# Nanobody design against Lipoprotein

Target, Lipoprotein: MPMRSLIVACLALSATGCNSWSLNSDLNGAYRAYDKGDCAQVMLDLSRAERRIRARPYLQPEISLLRGQCLERQSLFVDAAQTYHFIIARYPTSEYAYRAKARLETLRQLGRLSETPASASAVPTRL

Starting nanobody, numbered sequentially: QVQLVESGGGLVQPGGSLRLSCVDSRSSSSIVNYNWYRQAPGKERELVAALGLGGYPDYADSVKGRFTISRDNAKNTVYLQMRDLKPEDTAVYYCNLWDYSTGRDTPWGQGTQVTVSS

Computed backbone of the complex, before any changes:
Amino acid sequence: MPMRSLIVACLALSATGCNSWSLNSDLNGAYRAYDKGDCAQVMLDLSRAERRIRARPYLQPEISLLRGQCLERQSLFVDAAQTYHFIIARYPTSEYAYRAKARLETLRQLGRLSETPASASAVPTRL
Amino acid sequence: QVQLVESGGGLVQPGGSLRLSCVDSRSSSSIVNYNWYRQAPGKERELVAALGLGGYPDYADSVKGRFTISRDNAKNTVYLQMRDLKPEDTAVYYCNLWDYSTGRDTPWGQGTQVTVSS
Repeated sequence: MPMRSLIVACLALSATGCNSWSLNSDLNGAYRAYDKGDCAQVMLDLSRAERRIRARPYLQPEISLLRGQCLERQSLFVDAAQTYHFIIARYPTSEYAYRAKARLETLRQLGRLSETPASASAVPTRL
Repeated sequence: QVQLVESGGGLVQPGGSLRLSCVDSRSSSSIVNYNWYRQAPGKERELVAALGLGGYPDYADSVKGRFTISRDNAKNTVYLQMRDLKPEDTAVYYCNLWDYSTGRDTPWGQGTQVTVSS
């Protein structure tokens, strides 16, 4: 008897678990690639993760933040800023929106963005 | 209450090295950004290095290649390794961090003086 019982058990009992494993695998792969500085691989892993998050939309801000950080490493600062603004506008109370705000302020203070006013401002200001 | 203590400053000759330390005396797992700033007399405070979650650093152009920010999670300590110091690096150096759980950064401490002169 061909032993496909593991495959049948996965399909029959834990289909959502198998989808969770694939999404978690892509996201973990993106973080590992990021730690190695391989932003081309990060983008591939994140694209796969985005295709899977339809059932878990709460993961979009995390995916978008990591994408923005890779855009910064590629010196694509306008694109990174657009990605961060998307997170802030769409997910304003998410921890990732707060992290995106910190990224934007760092980029502004380092002169990576076109606006240059308030150089004394720090993200975020207390009070 | 977060307590940050900067140390490691001093007088050094041009071309010398110093390592600054920033110790957070309380435990916190929600810190998302560590920053080093400096302020020279008569100038505005400027960001010189930042370290976000995931361990990637950012540097001002004036210090890139000479300064290295790093963190020891076990000691709640952030370092700024400064090499090839120049008279233009003379300033009071401050660390600060941002805790996303409160949405607040830390108050400015006393800082640590770095003086680069022959």

Every structure and outcome here comes from a prediction model, and no binding was measured.

## CDR3 and its neighbours

The first design combines Y59F, W98L and Y100V in the binder. Y59 hydrogen-bonds through its backbone to target R112, W98 rests against target A102, and Y100 grazes target E95. The design ranks lower, and the starting nanobody remains the parent sequence. No reliable pose emerges, so the loss of aromatic surface in CDR3 is only a possible cause.

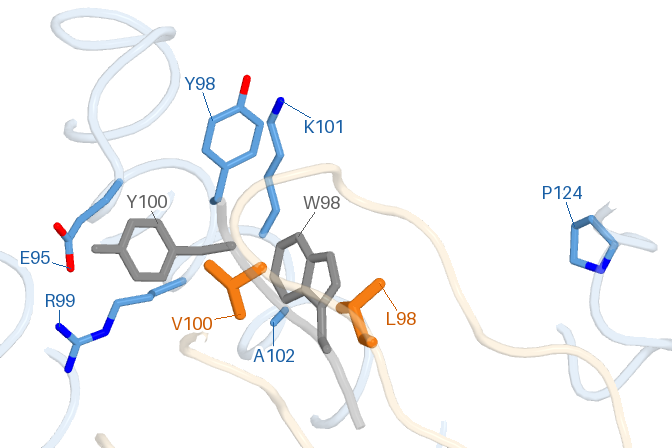
Y100V and W98L near target E95, Y98 and A102, with old side chains gray, new ones orange and target residues blue. These views use one predicted model apiece and draw its polar contacts as dashes; a bond that most other predictions lack is treated as absent in the text.

Y100V is next paired with N33F, which replaces a CDR1 asparagine just reaching target T106. This pair is expected to reduce affinity, and again the binder cannot be placed with confidence. Valine at 100 is common to both designs, but neither isolates it.

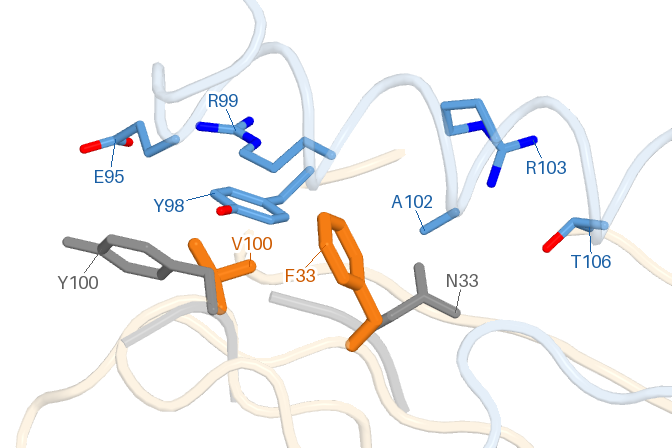
Y100V and N33F laid onto the parent's pose, near target E95, Y98 and T106.

## CDR2 and the target helices

Y56W, Y59L and G103I come together. Binder Y56 lies against target Y34 and R73, Y59 bonds to target R112, and G103 has no lasting contact. The design is expected to enhance affinity greatly and becomes the parent sequence.

In a shifted pose, W56 hydrogen-bonds with target Y34 and lies against Y34, C39 and R73. L59 keeps the backbone bond, while I103 covers target K101, A102 and E105. Binder V32 also settles against target A102, and D58 gains a salt bridge to target R112. Broader packing may explain the gain, though no single mutation can be credited.

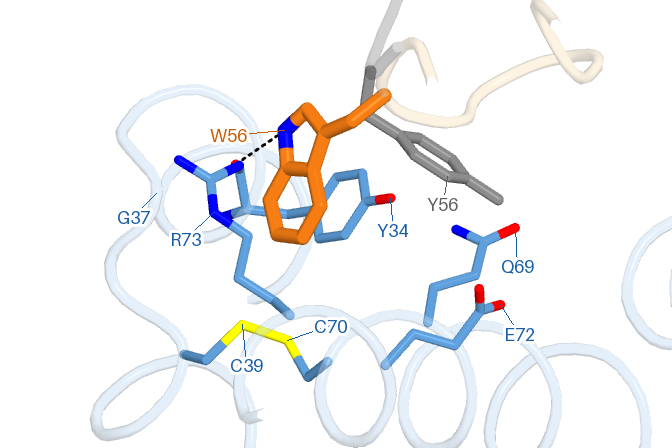
Y56W among target Y34, C39 and R73.

L53D, W56V and D58A alter a stretch of CDR2. L53 leans on target R99 and bonds to it through the backbone, W56 engages target Y34 and R73, and D58 forms salt bridges with target R103 and R112. The result ranks far lower, with no dependable pose. Shrinking a large side chain while removing salt bridges plausibly strips too much from the loop.

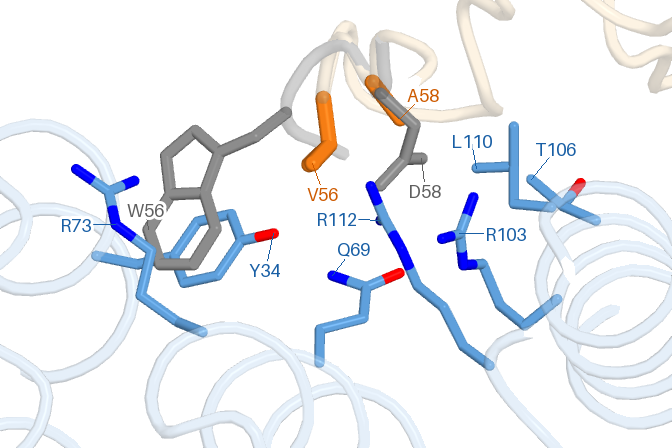
W56V and D58A laid onto the parent's pose, near target Y34, R73, R103 and R112.

The next mutations are G55A, W98Y and Y100W. Binder G55 skims target Y34 and Q69, W98 spans target A102, E105, T106 and Q109, and Y100 sits against target Y98. The ranking is about the same, and the parent stays. As the pose shifts, A55 meets target R103 and W100 covers target E95 and Y98, but the tyrosine replacing W98 makes only light contact. Gains and losses may cancel.

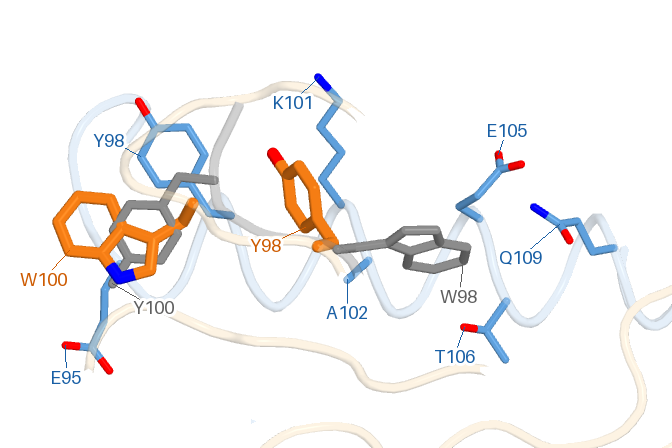
W98Y and Y100W beside target E95, Y98, A102 and T106.

G55A returns with R104G. Binder G55 is only in light contact, while R104 forms a salt bridge with target E105 but sits near the like-charged target R108. This design ranks higher and becomes the parent sequence.

A55 again meets target R103, and binder G54 gains a backbone bond to target Q69. G104 hardly reaches the target, and D58 loses its bridge to target R112. Relief of repulsion or added loop flexibility could outweigh the lost bridges, but the effect of R104G cannot be separated from that of G55A.

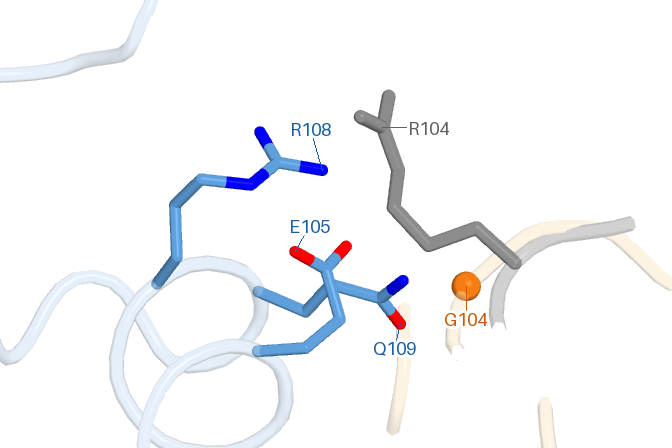
R104G near target E105, R108 and Q109.

## Around target R99 and A102

V32S and G54P replace a valine nestled against target R99 and A102 and the glycine bonded to target Q69. Predicted affinity falls. S32 only brushes A102, and in the shifted pose the Q69 bond disappears, as do the contacts of binder L53 with R99 and A55 with target R103. Proline restricts the backbone and lacks an amide hydrogen, so it may distort this turn.

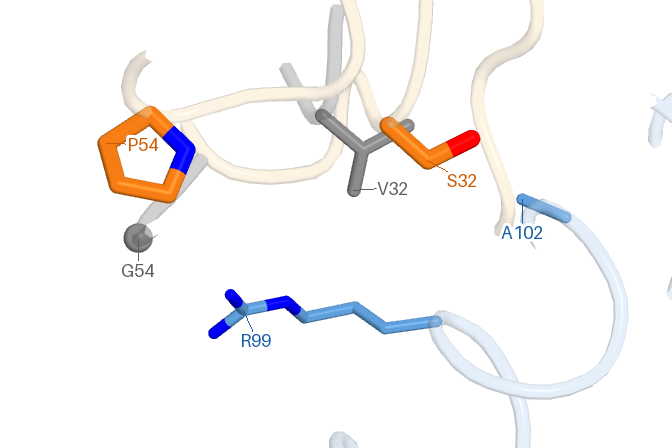
G54P and V32S beside target R99 and A102.

Another design combines V32I, L53G and I103V. Binder V32 and L53 both touch target R99, and I103 covers target K101, A102 and E105. It ranks below the parent. I32 retains only A102, G53 keeps its backbone bond without the packing, and V103 no longer reaches K101. Leaving the long R99 side chain uncovered is one likely cost.

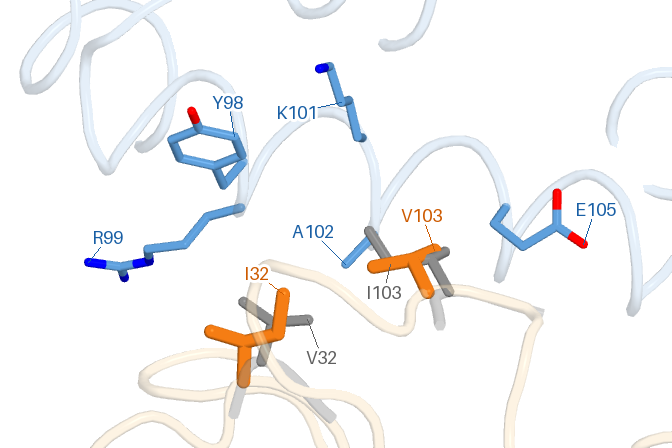
I103V and V32I near target R99, K101, A102 and E105.

## Target Y34, R73 and R103

W56Y and I103G restore starting residues, replacing the tryptophan against target Y34, D35 and R73 and the isoleucine over target K101, A102 and E105. Expected affinity is essentially unchanged, and the parent is kept. Y56 preserves the backbone bond to Y34 and the contact with R73, while G103 merely grazes target L127. Neither larger side chain seems essential in this background, so their contacts do not fully explain the earlier gain.

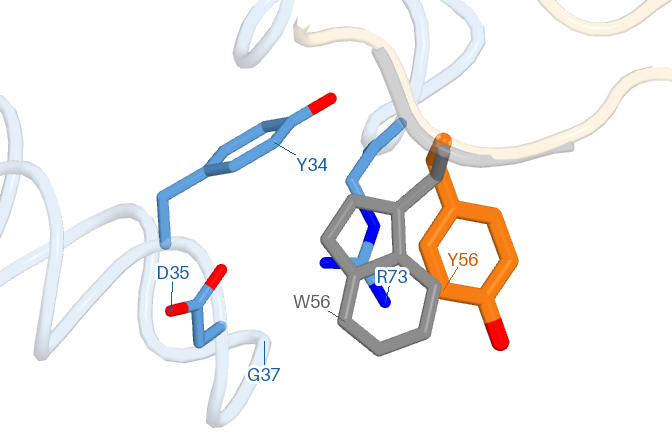
W56Y beside target Y34, D35 and R73.

I103G is then joined by D58S. Besides the CDR3 isoleucine, this removes an aspartate that pairs with target R103 and touches T106 and L110, close to the target's acidic E72. The design ranks level with the parent, which stays. S58 hydrogen-bonds to R103, and G103 makes no stable contact. Serine may make up for the lost salt bridge by avoiding repulsion from E72.

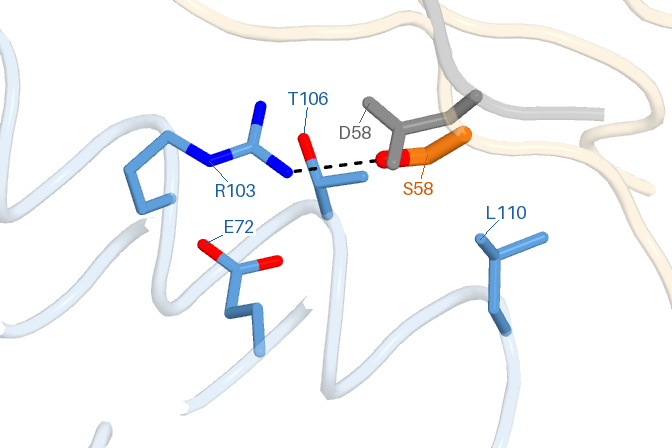
D58S among target E72, R103, T106 and L110.

G54L, W56M and L59F change residues whose backbones bond to target Q69, Y34 and R112, respectively. There is no appreciable change in rank, and none is carried forward. All of these bonds survive, L54 adds contact with target R99, and M56 still lies against Y34 and target R73. These positions appear to accept different side chains as long as the backbone stays in place.

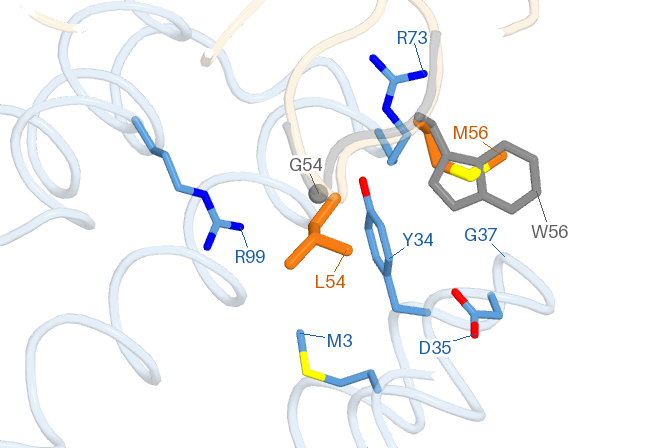
W56M and G54L near target Y34, R73 and R99.

## The centre of the interface

N33Y and A50T enlarge two binder residues facing target T106, to which N33 hydrogen-bonds and which A50 just touches. The design is expected to reduce affinity sharply. Y33 reaches target A102 and R103 and bonds to the latter, while T50 makes only slight contact. The N33 bond is gone, and binder V32, A55 and D58 each lose packing. The added bulk probably crowds its neighbours, consistent with the earlier result for the design containing N33F.

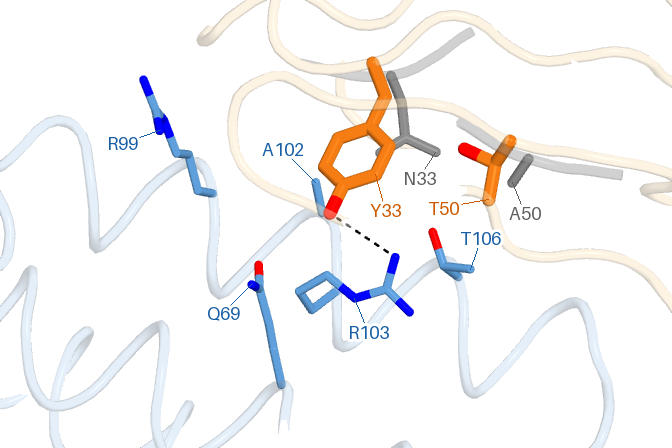
N33Y and A50T near target A102, R103 and T106.

G52H and I103L follow. Binder G52 lies at the edge of contact with target R103, and I103 covers target K101, A102 and E105. This design ranks far lower and yields no trustworthy pose. Because position 103 tolerates even glycine, a histidine too large for position 52 is the likelier cause, though leucine's different shape could contribute.

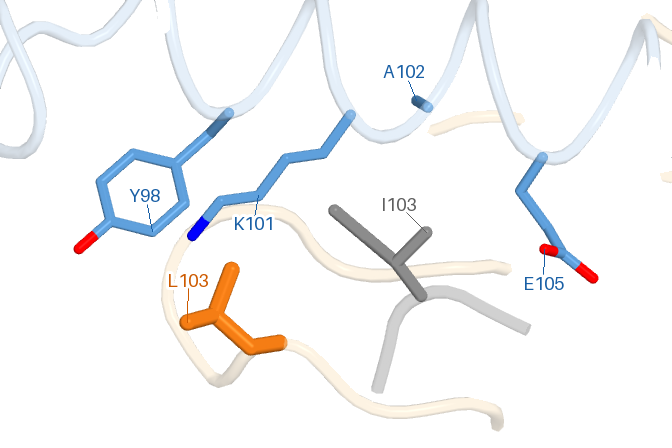
I103L laid onto the parent's pose, near target K101, A102 and E105.

## From target E95 across to CDR2

V32D and Y100N put polar side chains where the valine meets target R99 and A102 and the tyrosine meets target E95 and Y98. The pair ranks lower. D32 loses the valine's contacts and only skims Y98, while N100 keeps Y98 but not E95. Aspartate forms no salt bridge with R99, so it probably gives up nonpolar packing without compensation.

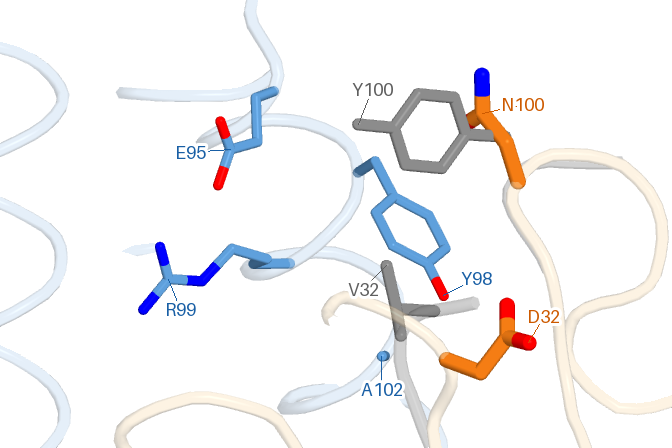
V32D and Y100N near target E95, Y98, R99 and A102.

G52S, W56Y and Y100K replace the glycine near target R103, the tryptophan at target Y34, D35 and R73, and the tyrosine at target E95 and Y98. Predicted affinity holds steady, and the parent is retained. S52 hydrogen-bonds to R103, Y56 bonds to R73 and the backbone of target Y34, D35 and G37, and K100 forms a salt bridge with E95 while still touching Y98. Lost packing by binder A55, W98 and I103 may offset these polar gains.

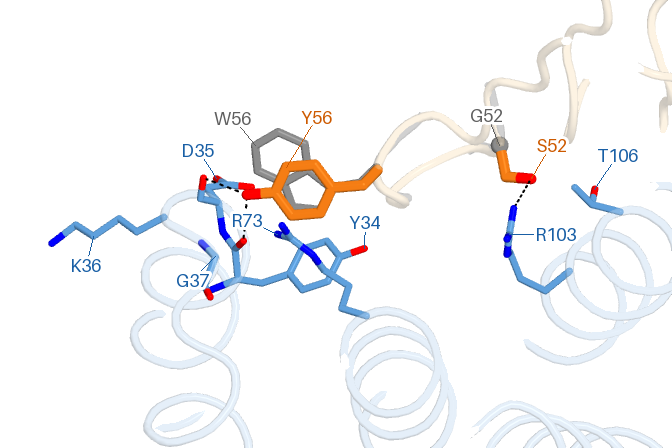
W56Y and G52S near target Y34, D35, G37, R73 and R103.

D58E and G104S lengthen the aspartate between target R103 and E72 and add a side chain to the glycine skirting target E105 and Q109. A large drop in affinity is expected, and the pose is too uncertain to interpret. Glutamate might fit poorly or press its charge toward E72, but serine's part cannot be separated.

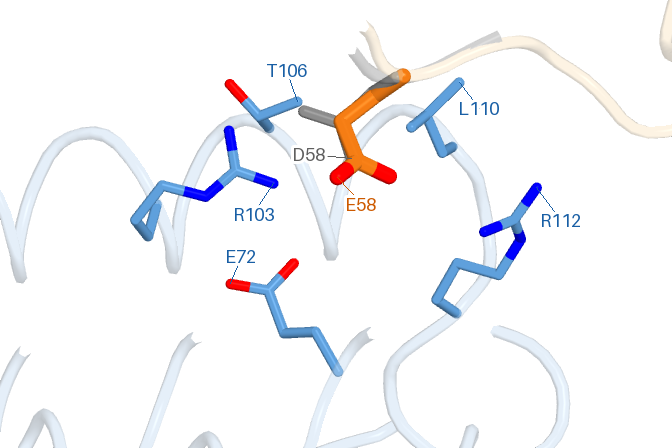
D58E laid onto the parent's pose, near target E72, R103 and R112.

W56Y and Y100F exchange the aromatic rings at target Y34, D35 and R73 and at target E95 and Y98. The design ranks alongside the parent and does not replace it. Y56 keeps its backbone bond and still meets Y34 and R73, and F100 retains the tyrosine's packing partners. The hydroxyl at position 100 therefore seems dispensable.

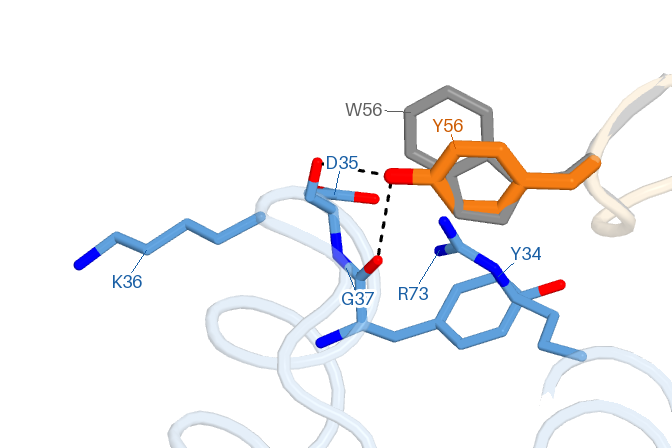
W56Y near target Y34, D35, G37 and R73.

## What the target favors

The best design carries G55A, Y56W, Y59L, G103I and R104G. It ranks far above the start, with a moderately confident predicted interface.

Its sequence: QVQLVESGGGLVQPGGSLRLSCVDSRSSSSIVNYNWYRQAPGKERELVAALGLGAWPDLADSVKGRFTISRDNAKNTVYLQMRDLKPEDTAVYYCNLWDYSTIGDTPWGQGTQVTVSS

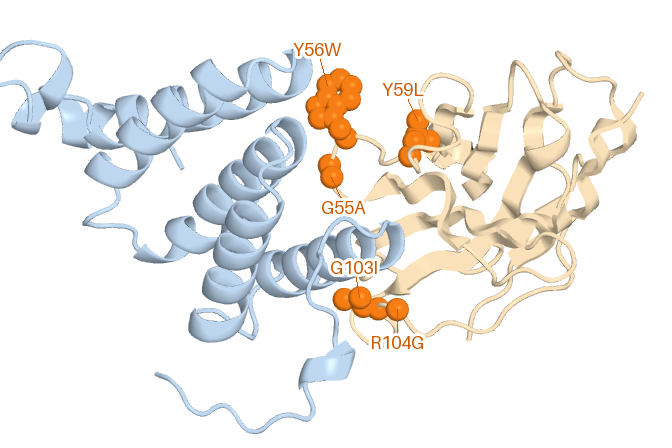
The final complex, with the target pale blue, the binder pale orange and side chains that differ from the start as orange spheres.

The predictions favor close packing along the target helix running from E95 to L110. Binder V32 and L53 cover target R99, and W98 spans A102 to Q109. Framework Y37 and L47 meet target Q109, and D61 pairs with target R112, although these were never varied. Binder position 100 accepts an aromatic ring or a lysine against target E95 and Y98, whereas designs with the shorter valine or asparagine rank lower.

In CDR2, the predictions favor keeping the backbone bonds from positions 53, 54, 56 and 59 to target R99, Q69, Y34 and R112. Position 56 suits a large side chain such as tryptophan, tyrosine or methionine. Facing target R103, they favor small residues: glycine or serine at 52, alanine at 55, and aspartate or serine at 58. The best design has glycine at 104, and its isoleucine at 103 appears optional.

The predictions argue against bulk at binder positions 33, 50 and 52, replacing V32, proline at 54 and glutamate at 58. Each of these was tried only alongside other mutations, so they are cautions and not isolated effects.